Reading a nanobody interface, one step at a time

The target, a carrier domain-containing protein from Paenibacillus: MMDGEDMMDQIQQRVEVLLRLFVKCDISLEPESVFTDLEMDSLTYIKFIVEVERALQLDFDPYLLVAGHFPTVGDLTAYLWSKNGEGCATDA

The starting nanobody: QVQLQESGGGLVQAGGSLRLSCAASGSGIPPGMQDWDRQAPGKQRELVATIIGEELSAYADSVKGRFTISRDNAKNTVYLQMNSLKPEDTAVYYCNALQNQGPPRFGLYWGQGTQVTVSS

Predicted structure:
């Protein structure tokens, strides 16, 4: 049985696996990794986001396409979790 | 709710081959990303191979060139072909599937595991 923190860690791992396919340098990918340090141009970032949406079976979300919204890889994962894990629960 | 069943593990001599299968049943939404992980006694679980969408795959450095992940969508089955097996490949192998099927929106599912033992 997985709780929300365990699930977010699993999503983070998948984001890192996907990101590795697009990052050329031999740098460790961690939640604290800063996107601007990964040397991704805008086109490469968009391709990465497209694959995140495919892998996680997400609806198109233009908020994801703006890299500046996510200073670190972990910030991206937290957003994905808030929109697709935690944020899907009804508050009623 | 999807259920995953691993099969194909067993005992094999070093240099041998095994093919693991991960059959999915339950909810009809195809998985977007499926992984094989492994865990040896006393070690951390590690990602072995992943398949993303139709054509993207990634492998741990320790298995590159020896292992191949593939998917048969008609059977809802993901395979891990393991060649040139070494004693250090000995572990319990788990398959995982990520599926979006409503609240909670992320459904990450894994099987019970299948033992692979490689003797020298």

The site is largely helical. The target's Met7 to Leu21 supply hydrophobic side chains around a charged Arg14, beside a stretch from Ala55 to Asp59 and another around Asn84. Both chains are numbered sequentially, without antibody numbering. All structures and binding outcomes here are computed, not measured. Each step mutates the reference, the best binder so far, and is compared with it.

Problem 1. True or false: with G32W/R105H, the binder is predicted to bind less well than the reference.

Solution. False; predicted binding is about the same. In CDR1, Trp32 lies against target Arg54 and Ala55 and hydrogen-bonds to Glu51, where glycine made little contact. In CDR3, His105 gives up the arginine's hydrogen bonds to target Asn84. Gain and loss may cancel, and neither mutation is kept.

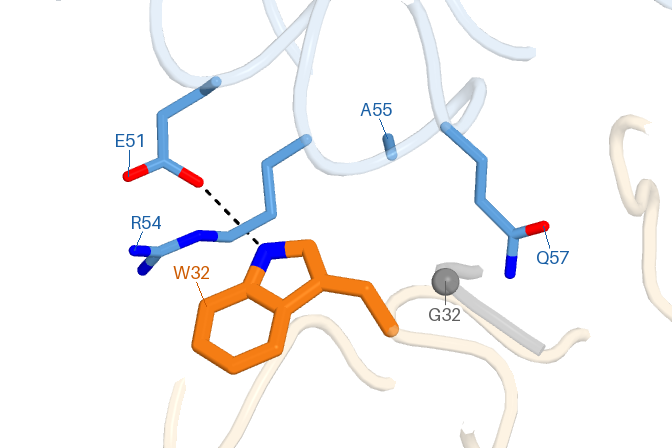
G32W near Glu51, Arg54 and Ala55, with the old side chain gray, the new one orange and target residues blue. Each close-up shows one of several predicted models, with close polar atoms joined by dashes; the discussion ignores those that don't recur across predictions.

Problem 2. Does M33A/N100S render the binder less effective in the prediction?

Solution. Yes, far less, and no reliable complex emerges. Binder Met33 rests against target Arg14, Val17 and Ala55, while binder Asn100 hydrogen-bonds to target Gln57. Both replacements are shorter, and either could be responsible. Both are dropped.

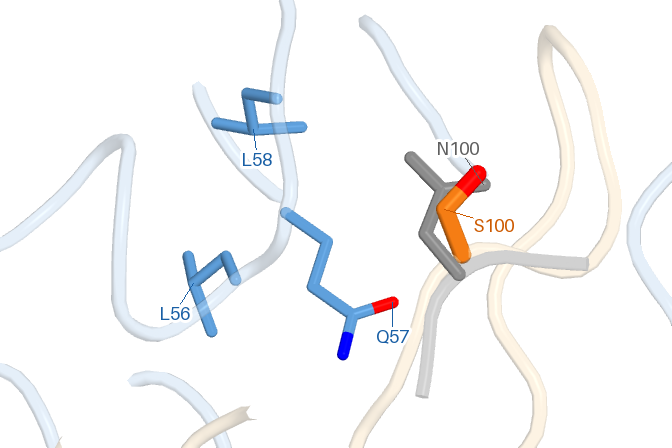
N100S beside target Leu56, Gln57 and Leu58.

Problem 3. Does N100S alone leave predicted binding intact?

Solution. No, it severely impairs it, again leaving no dependable pose. Serine may be too short to reproduce the asparagine's hold on target Gln57 in this version of CDR3. This mutation suffices for the loss, so the effect of M33A remains unknown. The reference stands.

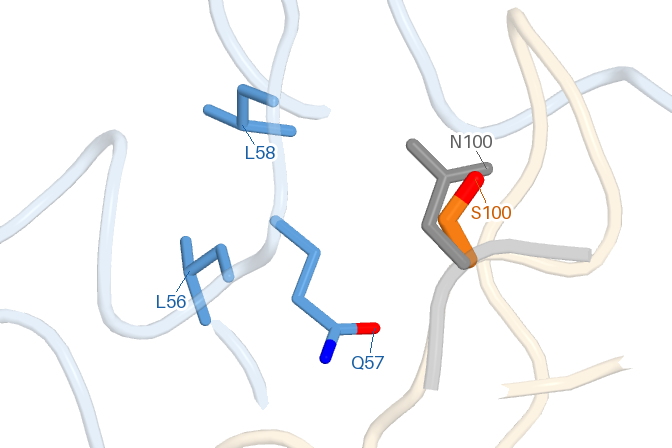
N100S with target residues Leu56 to Leu58.

Problem 4. Classify I52L by its predicted effect: affinity-enhancing, affinity-reducing or neutral.

Solution. Affinity-enhancing. This CDR2 side chain trades target Leu18 for Arg54 while keeping Ala55. Binder Met33 picks up Leu18, and binder Asp35 gains a hydrogen bond to target Gln13. Leucine branches farther from the backbone, which may let its neighbours settle better. This variant becomes the reference.

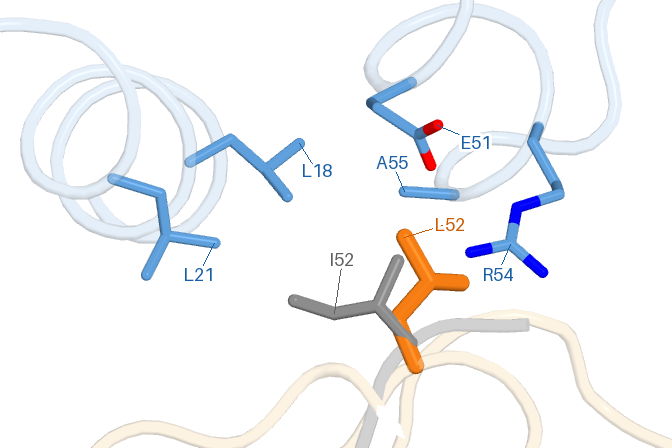
I52L among target Leu18, Arg54 and Ala55.

Problem 5. Is the G53S/S57Y variant predicted to lose affinity?

Solution. Yes, it loses some. These CDR2 positions only graze target Arg54 and Leu21, respectively, before and after, so their own contacts explain little. Elsewhere, binder Leu52 slips from target Arg54 to Leu18, and binder Asp35 loses its bond to target Gln13. The pair is discarded.

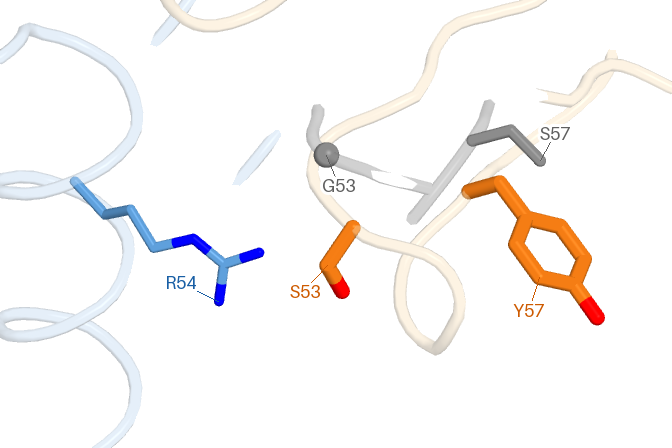
G53S/S57Y, with target Arg54.

Problem 6. Is F106L/G107Y expected to strengthen binding?

Solution. Yes, predicted binding improves. Binder Leu106 retains the phenylalanine's contacts with target Met7, Ile11, Leu56 and Asn84, loses Leu58 and Gly85, and adds a backbone hydrogen bond with Asn84. Binder Tyr107 only brushes target Met7. A smaller hydrophobe may seat CDR3 better, though neither mutation is tested alone. Both join the reference.

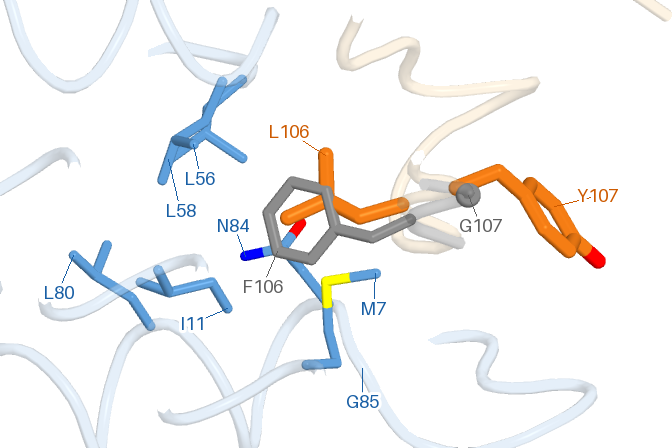
F106L/G107Y near target Met7, Ile11, Leu56 and Asn84.

Problem 7. True or false: P31D/L52I lowers predicted binding.

Solution. True, and by a wide margin. Restoring binder Ile52 regains target Leu18 but undoes an earlier improvement. Binder Asp31, like the proline, hardly meets target Gln57, yet neighbouring Pro30 loses its backbone hydrogen bond to that residue. Removing a rigid proline may loosen CDR1, adding to the cost. Neither is retained.

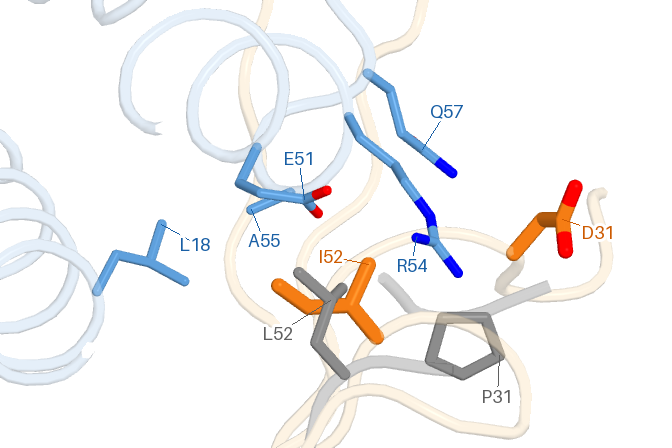
P31D/L52I with target Leu18, Arg54, Ala55 and Gln57.

Problem 8. Does D35N/N96S make the modelled binder less effective?

Solution. Yes, less effective. Binder Asp35 forms a salt bridge with target Arg14, whereas neutral Asn35 merely lies against it. Binder Ser96 preserves the asparagine's hydrogen bond to Arg14. The lost charge is the likelier cause, even though binder Asp37 takes up a salt bridge to the same arginine. The reference is unchanged.

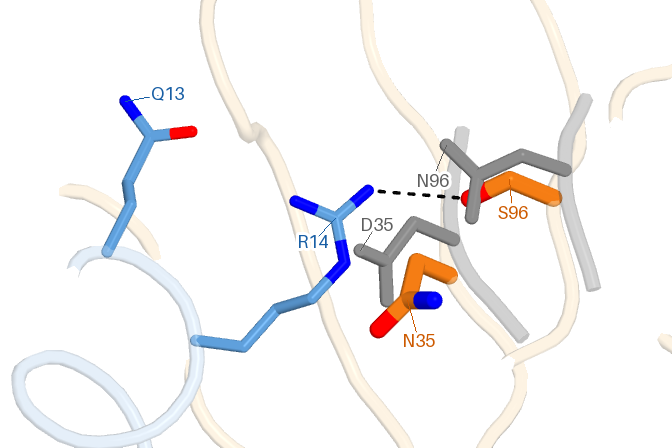
D35N/N96S beside target Gln13 and Arg14.

Problem 9. Does predicted binding survive P104E intact?

Solution. No, it falls sharply. In CDR3, Pro104 sits against target Asn84. Glutamate instead reaches target Leu58, hydrogen-bonds to the Asp59 backbone and forms a salt bridge with Lys83, but brings its negative charge close to Asp59. The pose shifts, and binder Met33 loses target Val17 and Ala55. Repulsion and displacement plausibly outweigh the new bonds. Proline stays.

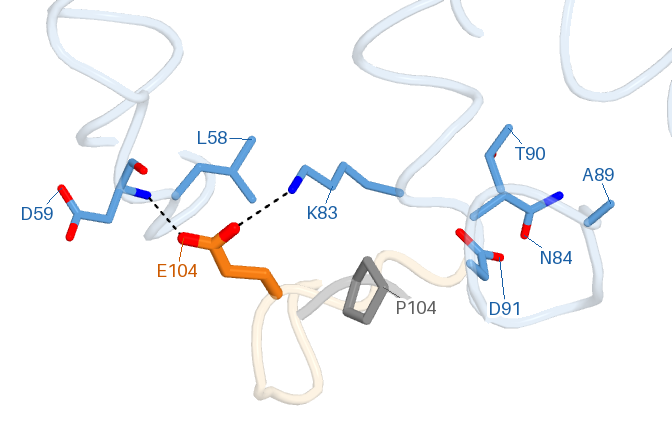
P104E near target Leu58, Asp59, Lys83 and Asn84.

Problem 10. Is P104M/L108Q predicted to be affinity-enhancing, affinity-reducing or neutral?

Solution. Strongly affinity-reducing, with no trustworthy pose. Methionine replaces the rigid proline beside target Asn84, and polar glutamine replaces the binder leucine lying against target Met2 and Gln10. Either a looser loop or lost hydrophobic contact could matter. Both mutations are set aside.

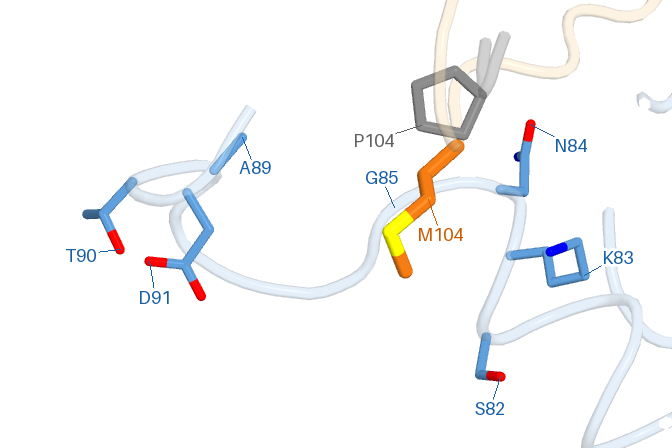
P104M by target Lys83, Asn84 and Gly85.

Problem 11. Does the P104R variant lose affinity in the model?

Solution. Yes, some affinity is lost. Binder Arg104 exchanges the proline's contact with target Asn84 for a salt bridge to Glu86. An exposed charge pair may not repay the cost of ordering a long, flexible side chain. The mutation is not kept.

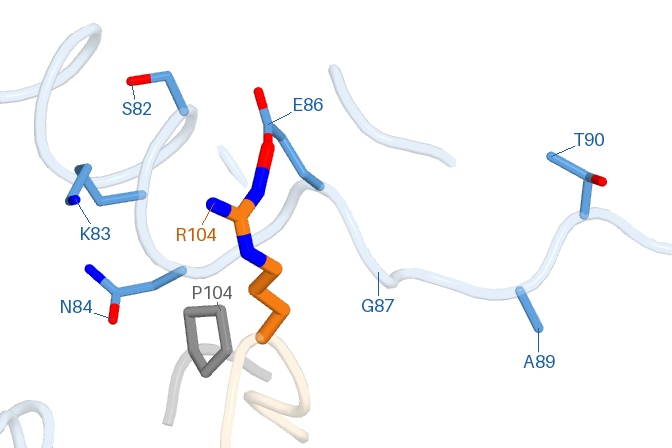
P104R near target Asn84 and Glu86.

Problem 12. Is E55G likely to strengthen modelled binding?

Solution. No, it weakens it greatly. In CDR2, Glu55 forms a salt bridge with target Arg54, while glycine makes no lasting contact. Binder Leu52 also leaves Arg54 for Leu18. The glutamate probably helps position this loop, and it stays.

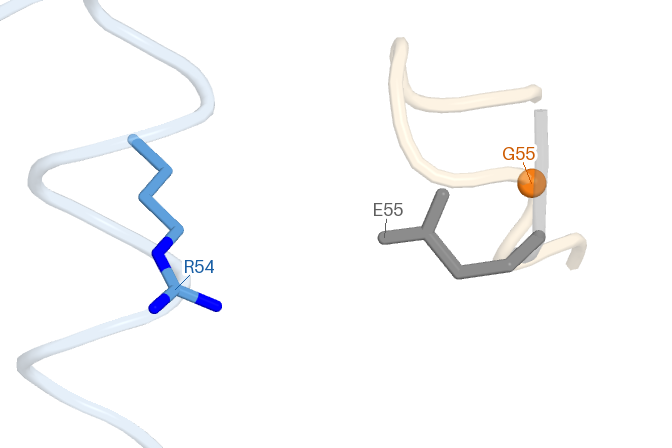
E55G opposite target Arg54.

Problem 13. True or false: with T50K, predicted binding falls below that of the reference.

Solution. True, far below, and the model cannot place the binder with confidence. Thr50 of CDR2 fits against target Val17. Lysine probably crowds that hydrophobic contact and brings positive charge near target Arg14. Threonine is retained.

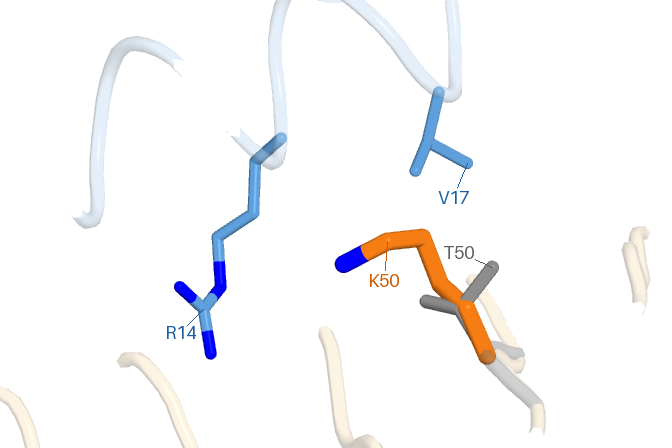
T50K laid onto the earlier design's pose, with target Arg14 and Val17.

Problem 14. Does P103R reduce the binder's predicted effectiveness?

Solution. Yes, it is less effective. Neither proline nor arginine at this CDR3 position touches the target steadily, so contacts do not explain the decline. The reference remains.

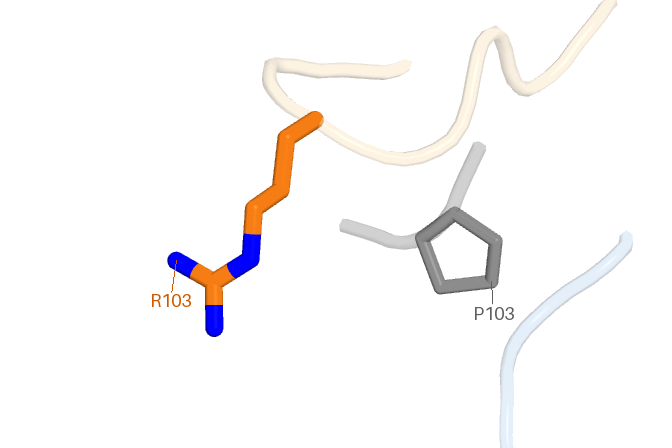
P103R, with the old binder laid onto the new pose and no target residue close enough to draw.

Problem 15. Does N100S/P104N leave computed binding intact?

Solution. Yes, and it improves it. Binder Ser100 gives up the asparagine's bonds to target Gln57 and pairs backbone to backbone with target Leu56. Binder Asn104 moves from target Asn84 to Leu58 and Asp59, bonding to the Asp59 backbone as glutamate did, but without a like charge. Framework Asp37 gains hydrogen bonds to target Gln10 and Gln13. Since N100S failed in the starting binder, its effect evidently depends on the surrounding sequence, perhaps through a rearranged CDR3. Both mutations enter the reference.

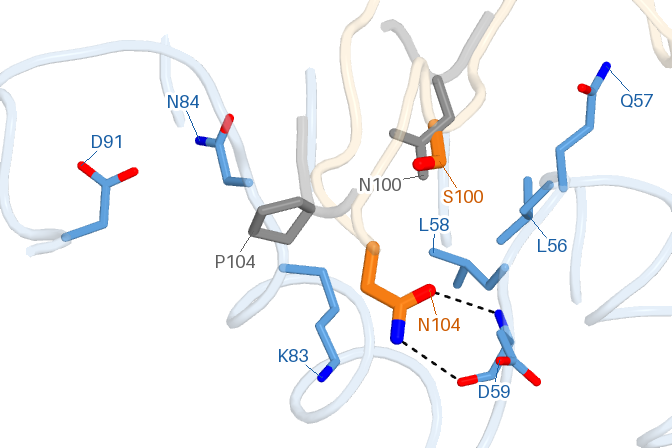
N100S/P104N along target Leu56 to Asp59.

Problem 16. Classify P103G as enhancing, reducing or neutral for predicted affinity.

Solution. Enhancing. Where proline had no stable contact, binder Gly103 makes a backbone hydrogen bond with target Asp59, and binder Ser100 adds a bond to the target's Gln57 backbone. Glycine offers an amide hydrogen that proline lacks, and it may permit a turn that arginine did not adopt earlier. The gain comes despite losing the salt bridge between binder Glu55 and target Arg54. This is the new reference.

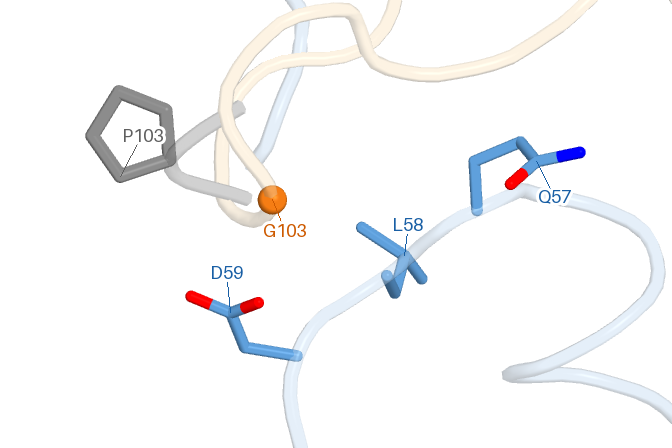
P103G near target Gln57, Leu58 and Asp59, with the old binder laid onto the new pose.

Problem 17. Is the S100G/L108V variant expected to lose affinity?

Solution. Yes, a great deal. Binder Gly100 keeps the backbone bond with target Leu56 but loses serine's bond to Gln57. The shorter Val108 no longer holds target Met7 and Gln10, and binder Asp35, Asp37 and Leu47 all lose their links to target Gln13. Either truncation could be responsible, and neither is kept.

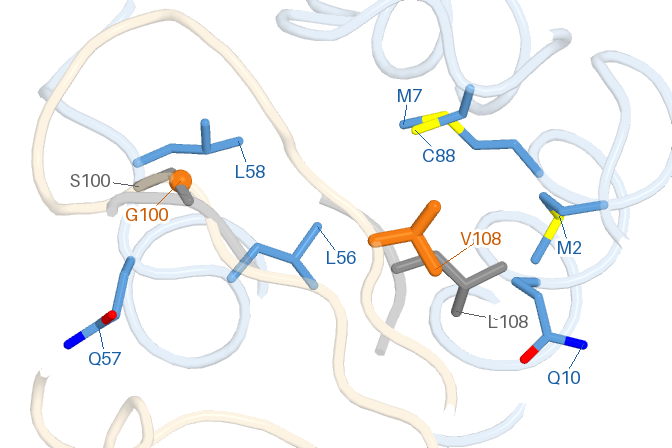
S100G/L108V with target Met7, Gln10, Leu56 and Gln57.

Problem 18. Is L98Y likely to strengthen predicted binding?

Solution. No, it weakens it drastically, leaving no credible pose. Leu98 of CDR3 nestles among target Met7, Gln10, Ile11 and Arg14. Tyrosine is probably too bulky for this space. Leucine stays.

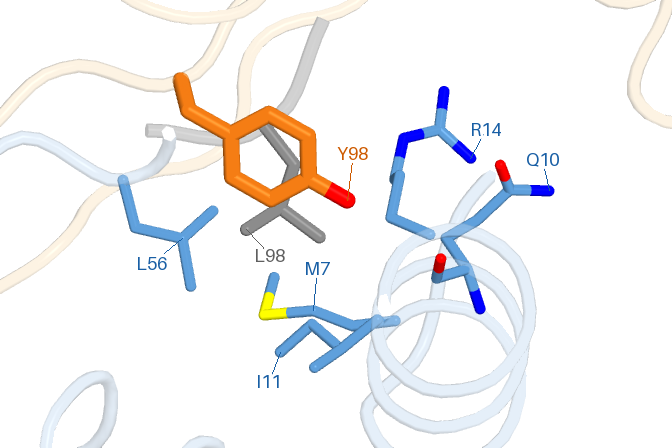
L98Y among target Met7, Gln10, Ile11 and Arg14.

The best design overall comes from step 16 and carries I52L/N100S/P103G/P104N/F106L/G107Y. It is predicted to bind far better than the starting nanobody, with a confidently modelled interface.

Its sequence: QVQLQESGGGLVQAGGSLRLSCAASGSGIPPGMQDWDRQAPGKQRELVATILGEELSAYADSVKGRFTISRDNAKNTVYLQMNSLKPEDTAVYYCNALQSQGGNRLYLYWGQGTQVTVSS

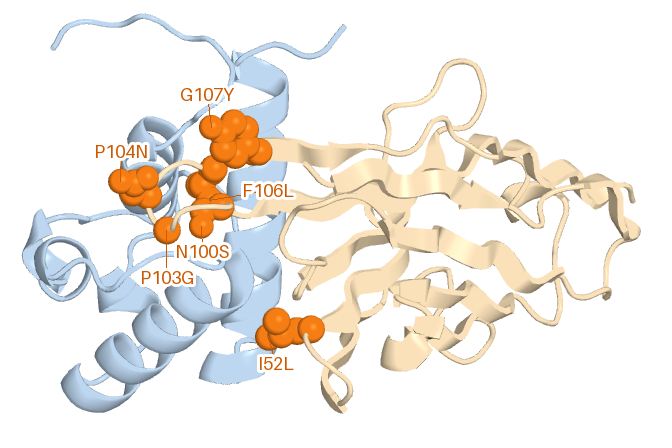
The final complex, with the target pale blue, the binder pale orange and side chains that differ from the start as orange spheres.

What does this target want from a binder? Along its Met7 to Phe22 face, the predictions favor closely fitted, mostly aliphatic side chains: binder Leu98 and Leu108 against target Met7 and Gln10, Met33 and Thr50 against Val17, and Leu52 against Phe22 and Ala55. They also favor acidic partners for this face, with binder Asp35 at target Arg14 and Asp37 at Gln10 and Gln13.

Along target Leu56 to Asp59, they favor backbone hydrogen bonds from a CDR3 with small residues, Ser100 and Gly103, supported by a neutral Asn104. Binder Leu106 ties target Leu56 and Leu58 to the segment around Lys83.

The predictions disfavor bulk at binder position 98, lysine at 50, arginine at 103 and long charged side chains at 104. Glycine at 55 also fares badly, although the final pose lacks the glutamate's salt bridge. Shorter or polar replacements for Leu108 are suspect but appear only in pairs. Finally, position 100 shows that a mutation's predicted value can depend on the rest of the binder.